Student: The target is a bacterial co-chaperone DjlA N-terminal domain-containing protein: MNDFVTNWTKDELKAYIMIFCSHADFNESKAEKAYIKSKIKDLDLQQIHREFDKDNDYQSIQKIRSSLSSLNYNPEELETLITEIKELFMVDGHIDTLEHNLLLGLKHILKDP

The starting minibinder is: SPSKFRYLAQALFVLEELGEEYPEFEEPADRIMREISEAKSKEEARRVVQEFMDKYDDEKIAEALQKALEIIERQ

The predicted pose of the binder on its target:
Amino acid sequence: MNDFVTNWTKDELKAYIMIFCSHADFNESKAEKAYIKSKIKDLDLQQIHREFDKDNDYQSIQKIRSSLSSLNYNPEELETLITEIKELFMVDGHIDTLEHNLLLGLKHILKDP
Amino acid sequence: SPSKFRYLAQALFVLEELGEEYPEFEEPADRIMREISEAKSKEEARRVVQEFMDKYDDEKIAEALQKALEIIERQ
């Protein structure tokens, strides 16, 4: 057990990951906010966002890994999550090199937590 | 948040892969990841990486640190 144990549901973890991805360049767009809201209903996104704001990137990565280890994702759920992250990056019409590299790192963590 | 250092996560993933590929570097990679993430500026993050580059002379960790440095410099 480590210091990064969360009590997140799968939806809370997804919200955290999407907020993490949308803030990789400090400019969460209106389109990204709309996409996140469309994928996660009935969740206090402000509370998740406040937690993200307190975390540095190491803390964020460790919380994501810890939550994935404790939540039982099947392969279809993981592929759906990866697809939604790709869609989030594509909301502005293209993936840049930095987003692509971030996606590769996240795919690694998601498939081998 | 204006306080977060942009794209630092990519540098961390390079170090995480080092520790996964070479178990003997798992602990130093984790320490480096933690210290880089505590940096409050691009210049501070660069200094942290350079200090670790001076500390280790192994080719594998040096290569990973150089990649992390290049990522930090592009931010």
């Amino acid at each position: 057990m480590n210091d990064f144990v969360t009590n997140w549901t799968k939806d809370e973890l997804k919200a955290y990951i999407m907020i993490f991805c949308s803030h990789a360049d400090f400019n969460e767009s209106k389109a990204e906010k709309a996409y996140i809201k469309s994928k996660i209903k009935d969740l206090d996104l402000q509370q998740i966002h406040r937690e993200f704001d307190k975390d540095n990137d190491y803390q964020s990565i460790q919380k994501i890994r810890s939550s994935l280890s404790s939540l039982n994702y099947n392969p279809e759920e993981l592929e759906t999550l990866i697809t939604e992250i790709k869609e989030l990056f594509m909301v502005d019409g293209h993936i840049d090199t930095l987003e692509h590299n971030l996606l590769l790192g996240l795919k690694h963590i998601l498939k081998d937590p | 948040s204006p306080s977060k250092f942009r794209y630092l996560a990519q540098a961390l993933f390079v170090l995480e892969e080092l520790g996964e590929e070479y178990p003997e570097f798992e602990e130093p990679a984790d320490r480096i990841m933690r210290e880089i993430s505590e940096a409050k500026s691009k210049e501070e993050a660069r200094r942290v990486v350079q200090e670790f580059m001076d500390k280790y002379d192994d080719e594998k960790i040096a290569e990973a640190l150089q990649k992390a440095l290049e990522i930090i410099e592009r931010q």

Where do they meet?

Tutor: The binder's first helix lies against a hydrophobic patch formed by target I61, L102, L106 and I109, with D57, R65, H108 and D112 around its rim. The second helix covers target Y58, and the N-terminal loop reaches target F26. All structures and binding effects here come from computed predictions of the complex, not from measurements.

Student: Binder S37 touches target N56 and Y58 and hydrogen-bonds to the Y58 backbone. Does S37A hurt or help?

Tutor: It helps predicted binding and is kept. Alanine touches both residues without the hydrogen bond, while binder Y7 loses target A24. A small nonpolar side chain may simply fit better here.

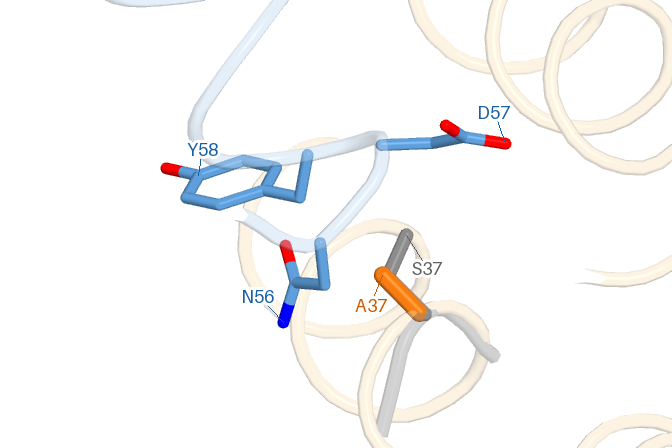
S37A beside target N56, D57 and Y58, with the old side chain gray, the new one orange and target residues blue. The close-ups each come from a single predicted structure, whose polar contacts are dashed; only those that persist from model to model count as bonds in the text.

Student: Binder K4 hydrogen-bonds to the target backbone at F52 and D55, and binder M33 rests on target Y58. Does K4R with M33F improve on the best design so far?

Tutor: No, predicted binding declines, so both are dropped. R4 gains a salt bridge to target D57, and F33 touches target D57, Y58 and I61, all of which binder L12 loses. The ring may be crowding out that leucine.

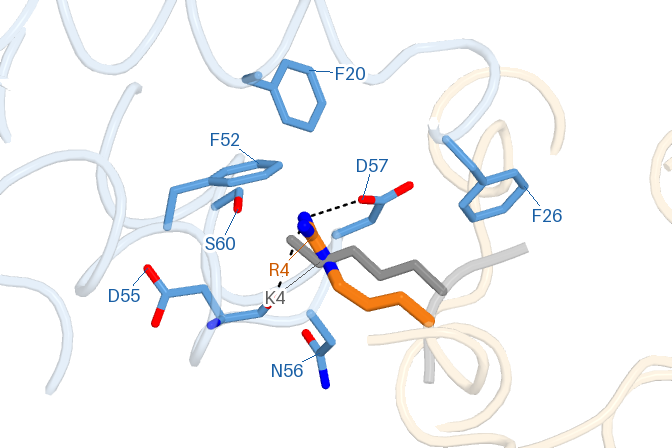
K4R near target F52, D55 and D57.

Student: Binder E16 forms a salt bridge with target R65, while binder E20 hydrogen-bonds to target H108, close to D112. Any benefit from E16Y with E20R?

Tutor: Yes, a predicted benefit, and both carry forward. Y16 lies against target R65, H108 and I109 and hydrogen-bonds to the D112 backbone. R20 forms a salt bridge with target D112, despite the nearby positive R65. Relieved repulsion between acids and added packing could both contribute.

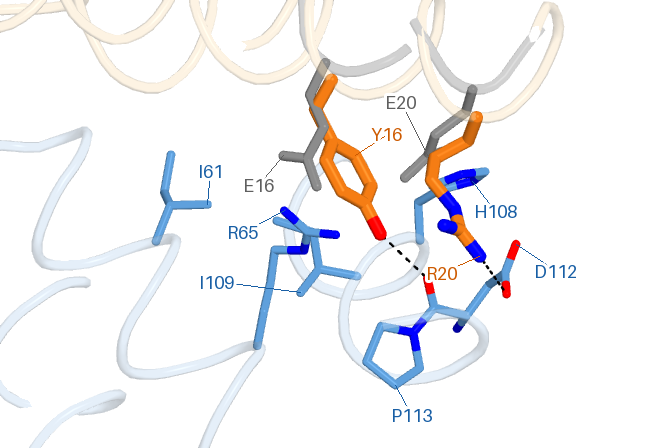
E16Y and E20R among target R65, H108, I109 and D112.

Student: Does Y16F, removing the hydroxyl from that tyrosine beside target D112, hurt or help?

Tutor: Neither, as modelled, so tyrosine stays. F16 keeps target R65 and I109 but loses H108 and the hydrogen bond, suggesting that the ring matters more than the hydroxyl.

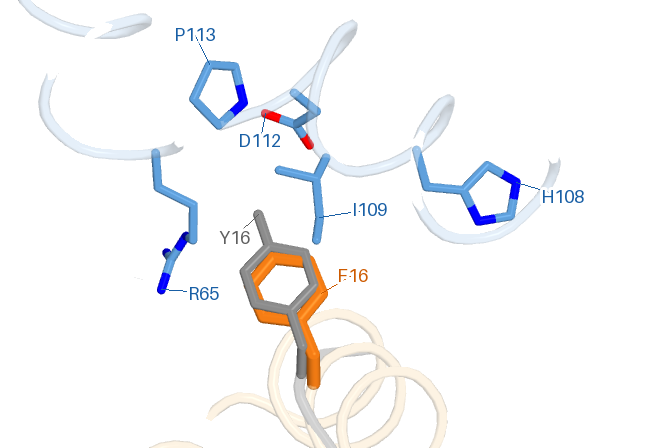
Y16F near target R65, I109 and D112.

Student: Binder R6 touches target A24 and F26 and hydrogen-bonds to the H23 backbone. Binder Q10 meets target L98 and N101. Does binding improve with R6K and Q10L?

Tutor: Yes, predicted binding improves, and both are kept. K6 touches target D25 and F26, and L10 adds target L102, though binder A9 loses its backbone hydrogen bond to target D57. Leucine plausibly suits these hydrophobic neighbors, but neither edit is tested alone.

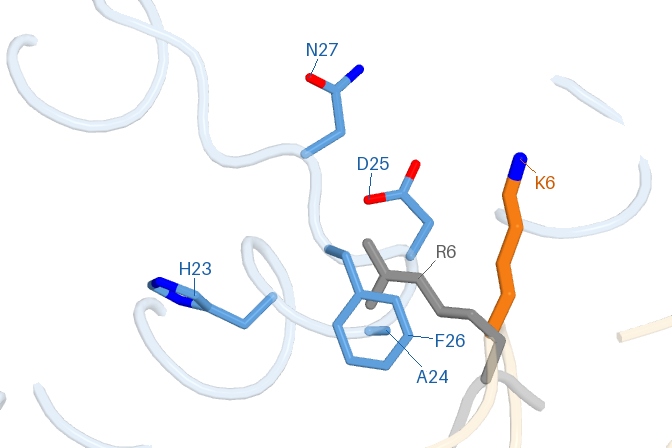
R6K beside target H23, A24, D25 and F26.

Student: Binder E17 hydrogen-bonds to target H108, and binder R34 leans on target Y58. Any benefit from E17F with R34Q?

Tutor: None. The pair is a large predicted liability and is discarded. The mutant cannot be placed reliably on the target, so there are no new contacts to explain why.

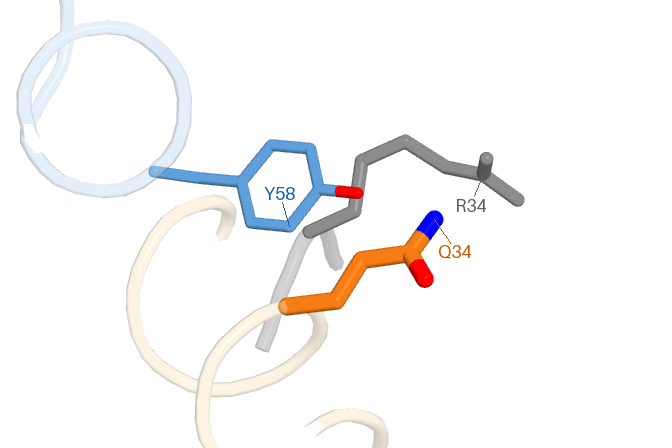
R34Q beside target Y58.

Student: Binder K4 now only grazes target F26, and binder Y7 touches target L98. Does K4M with Y7F hurt or help?

Tutor: It hurts badly in the prediction, which settles on no trustworthy complex. Neither edit stays. The lost charge or the lost hydroxyl might matter, but the earlier contacts don't explain so large a drop.

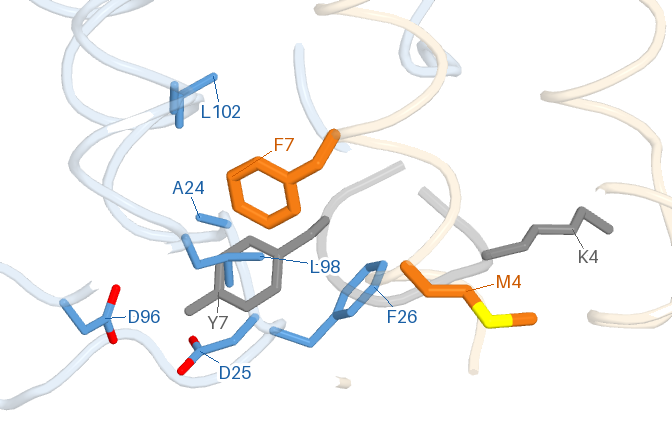
Y7F and K4M near target A24, D25, F26 and L98.

Student: Does K4Y with E17F improve binding, changing both the light touch on target F26 and the hydrogen bond to target H108?

Tutor: No, predicted binding falls steeply, with no dependable placement, and both are dropped. Both mutants carrying E17F fare very poorly, which casts suspicion on losing the H108 bond, though each has another edit.

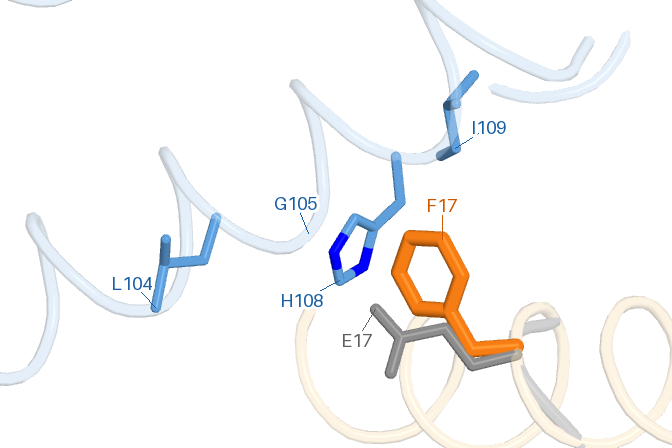
E17F near target G105, H108 and I109, with the mutant laid onto the earlier design's pose.

Student: Binder L8 brushes target D57, and binder R34 still rests on target Y58. Any benefit from L8A with R34P?

Tutor: None. This is a severe predicted liability, leaving the binding arrangement uncertain, and it is set aside. Proline may disrupt the second helix, although trimming the leucine could also contribute.

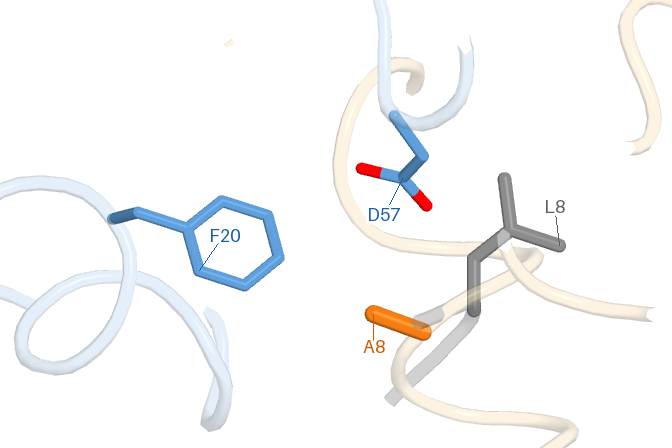
L8A near target F20 and D57.

Student: Binder S1 skims target D53, D55 and N56, and binder A37 sits against target N56 and Y58. Does S1D with A37N hurt or help?

Tutor: It hurts predicted binding greatly, so neither is kept. No credible complex emerges. Aspartate might repel the target's acids, or asparagine might be too large for position 37.

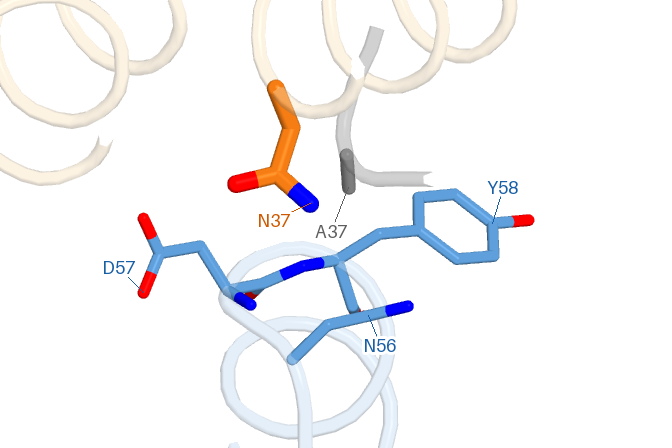
A37N beside target N56, D57 and Y58.

Student: Binder S1 borders those same acids, and binder D30 hydrogen-bonds to target Y58. Does S1K with D30T beat the best design so far?

Tutor: No, predicted binding declines sharply, and both are dropped. The binder's position is unresolved. Lysine should suit acidic neighbors, so losing the Y58 bond is a tempting explanation, but an unproven one.

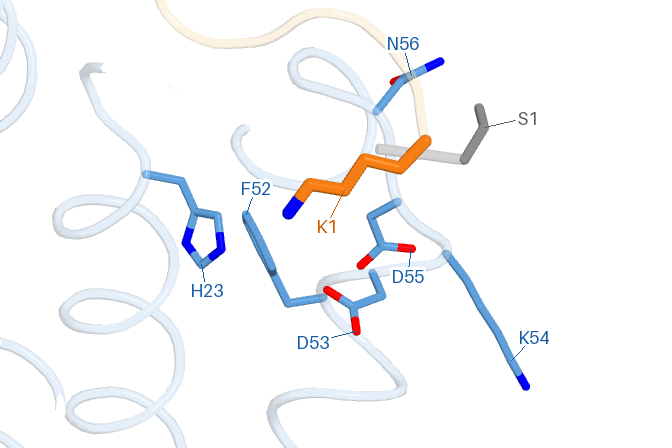
S1K near target D53, K54, D55 and N56.

Student: Binder K6 touches target D25 and F26, and binder R20 pairs with target D112. Any benefit from K6N with R20W?

Tutor: None. The pair is a predicted liability and is not kept. N6 shifts to target A24 and L98, hydrogen-bonding to the A24 backbone. W20 touches target D112 but cannot form the salt bridge, which may account for part of the loss.

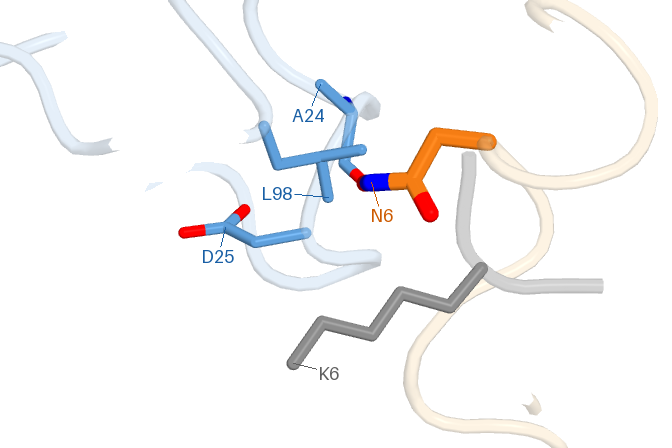
K6N near target A24, D25 and L98, with the old binder laid onto the new pose.

Student: Binder S3 has no consistent contact, while binder F13 nestles among target F20, I61, L102, G105, L106 and I109. Does S3M with F13Q hurt or help?

Tutor: It hurts severely as modelled, giving no reliable complex, and is discarded. Polar glutamine in that hydrophobic patch is the likelier cause, although S3M is not ruled out.

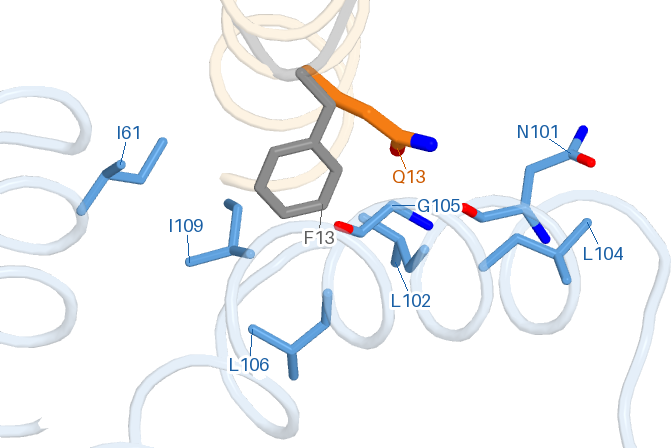
F13Q among target I61, L102, L106 and I109, with the mutant laid onto the earlier design's pose.

Student: Binder M33 lies against target Y58. Does M33I alone improve binding?

Tutor: No, predicted binding drops a long way, with no convincing placement, so methionine stays. Since the mutant carrying M33F also loses ground, this spot may need a flexible, unbranched chain as well as hydrophobicity.

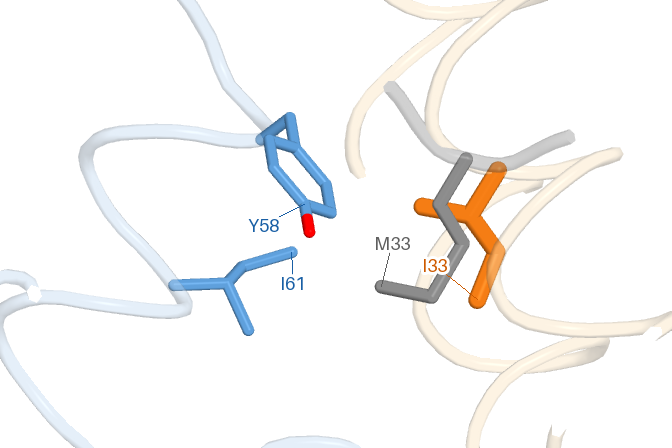
M33I beside target Y58 and I61.

Student: Binder S3 still lacks a steady partner, and binder F5 only brushes target A24 and F26. Any benefit from S3R with F5M?

Tutor: Yes, a predicted benefit, and both carry forward. R3 touches target F26, F52 and N56, forms a salt bridge with D57, and hydrogen-bonds to S60 and the F52 and D55 backbone. Binder P2 settles against target K54, D55 and N56, while binder F13 loses target F20. M5 remains peripheral, so the contacts point to arginine anchoring the loop, though the edits are not separated.

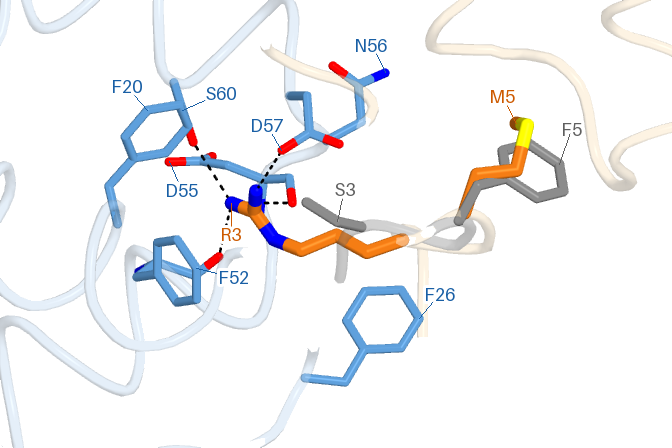
S3R and F5M near target F26, F52, D55, D57 and S60.

Student: Binder L12 touches target D57, Y58 and I61. Does L12N hurt or help?

Tutor: It hurts predicted binding greatly, so leucine stays. N12 retains only target I61, and binder P2 loses its contacts. Polar asparagine probably cannot replace leucine's hydrophobic packing between target Y58 and I61.

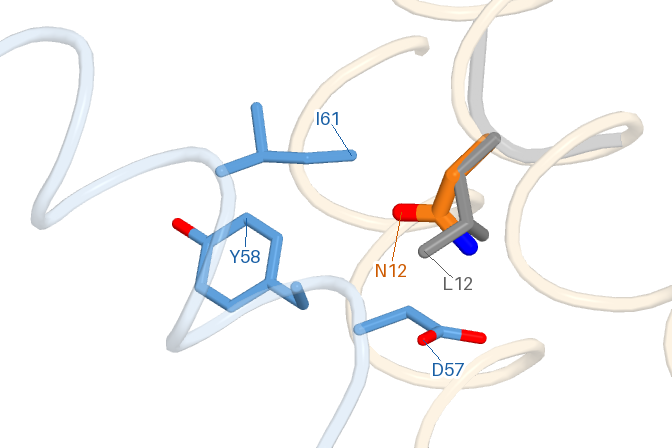
L12N beside target D57, Y58 and I61.

Student: Binder Y7 now touches target A24, D25 and L98, with a backbone-to-backbone hydrogen bond to A24. Does Y7G improve binding?

Tutor: No, predicted binding declines, and tyrosine stays. G7 trades those contacts for a backbone hydrogen bond to target D57, while binder R3 and K4 engage target D53 and binder P2 loses its hold. The loop seems to rearrange when flexible glycine replaces the ring.

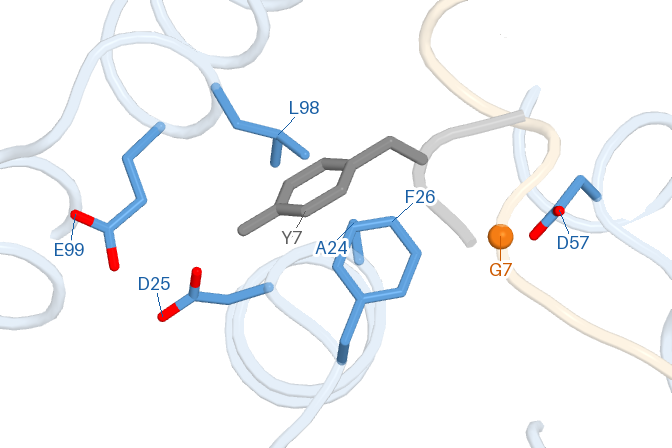
Y7G near target A24, D25, D57 and L98.

Student: Binder Y16 touches target R65 and I109 and hydrogen-bonds to the D112 backbone. Binder R20 pairs with target D112 and bonds to the P113 backbone. Any benefit from Y16L with R20E?

Tutor: None. It is a predicted liability, and both are dropped. L16 keeps the packing without the hydrogen bond. E20 bonds to target H108, while binder E17 loses its own bond there. Giving up the salt bridge probably costs something, and losing the ring may too.

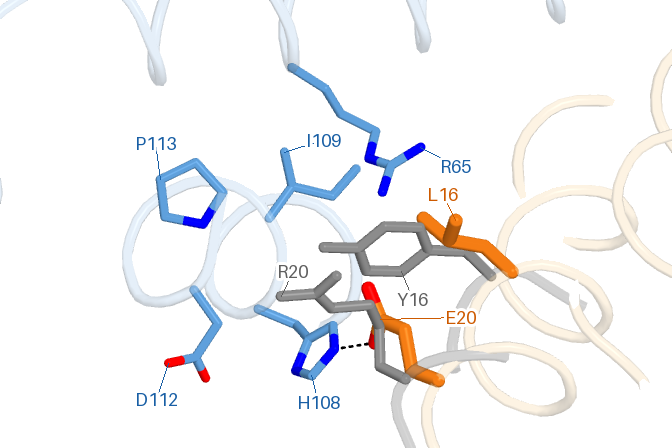
Y16L and R20E among target R65, H108, I109 and D112.

Student: Binder R3 holds its network around target D57, and binder Y7 spans target A24, D25 and L98. Does R3P with Y7H hurt or help?

Tutor: It hurts predicted binding badly, and neither is kept. P3 merely grazes target F26, and H7 retains only target L98. Both edits probably loosen the loop's grip, since proline cannot reproduce arginine's bonds and histidine offers a smaller ring than tyrosine.

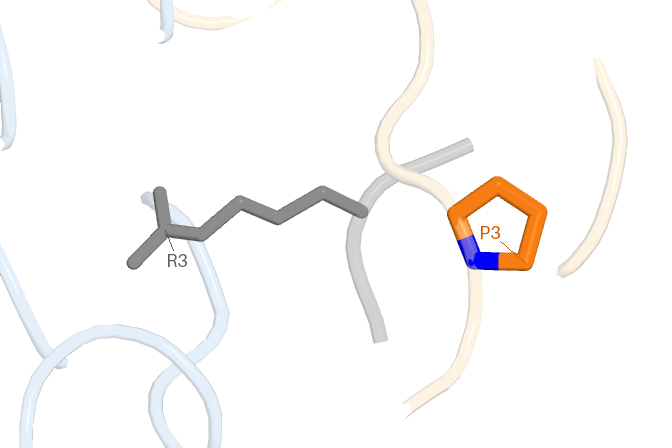
R3P, with the old binder laid onto the new pose and no target residue close enough to be drawn.

Student: Which design is best overall?

Tutor: The one combining S3R, F5M, R6K, Q10L, E16Y, E20R and S37A. It has a confidently modelled interface and is predicted to bind far better than the start: SPRKMKYLALALFVLYELGREYPEFEEPADRIMREIAEAKSKEEARRVVQEFMDKYDDEKIAEALQKALEIIERQ

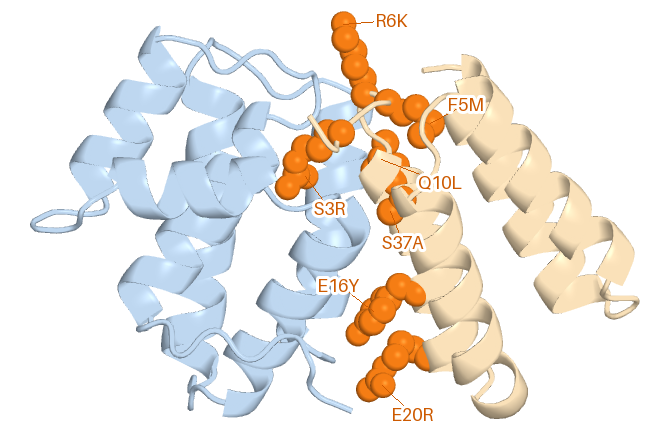
The final complex, with the target pale blue, the binder pale orange and side chains that differ from the start as orange spheres.

Student: What does this target want from a binder?

Tutor: The predictions favor a hydrophobic face on the first helix: L10 against target L102, L12 against target Y58 and I61, F13 in the central patch, and tyrosine or phenylalanine at 16 against target R65 and I109. At the rim they favor complementary polar groups, with E17 at target H108, R20 at target D112 and R3 at target D57. Binder Y7 appears to steady the loop against target A24, D25 and L98. Around target Y58, the favored binder keeps D30, a flexible M33, R34 and a small A37.

The clearest things to avoid, because single edits show them, are asparagine at 12, isoleucine at 33 and glycine at 7. With less certainty, paired edits also argue against a polar residue at 13, phenylalanine at 17, proline at 3 or 34, and losing the positive charge at 20.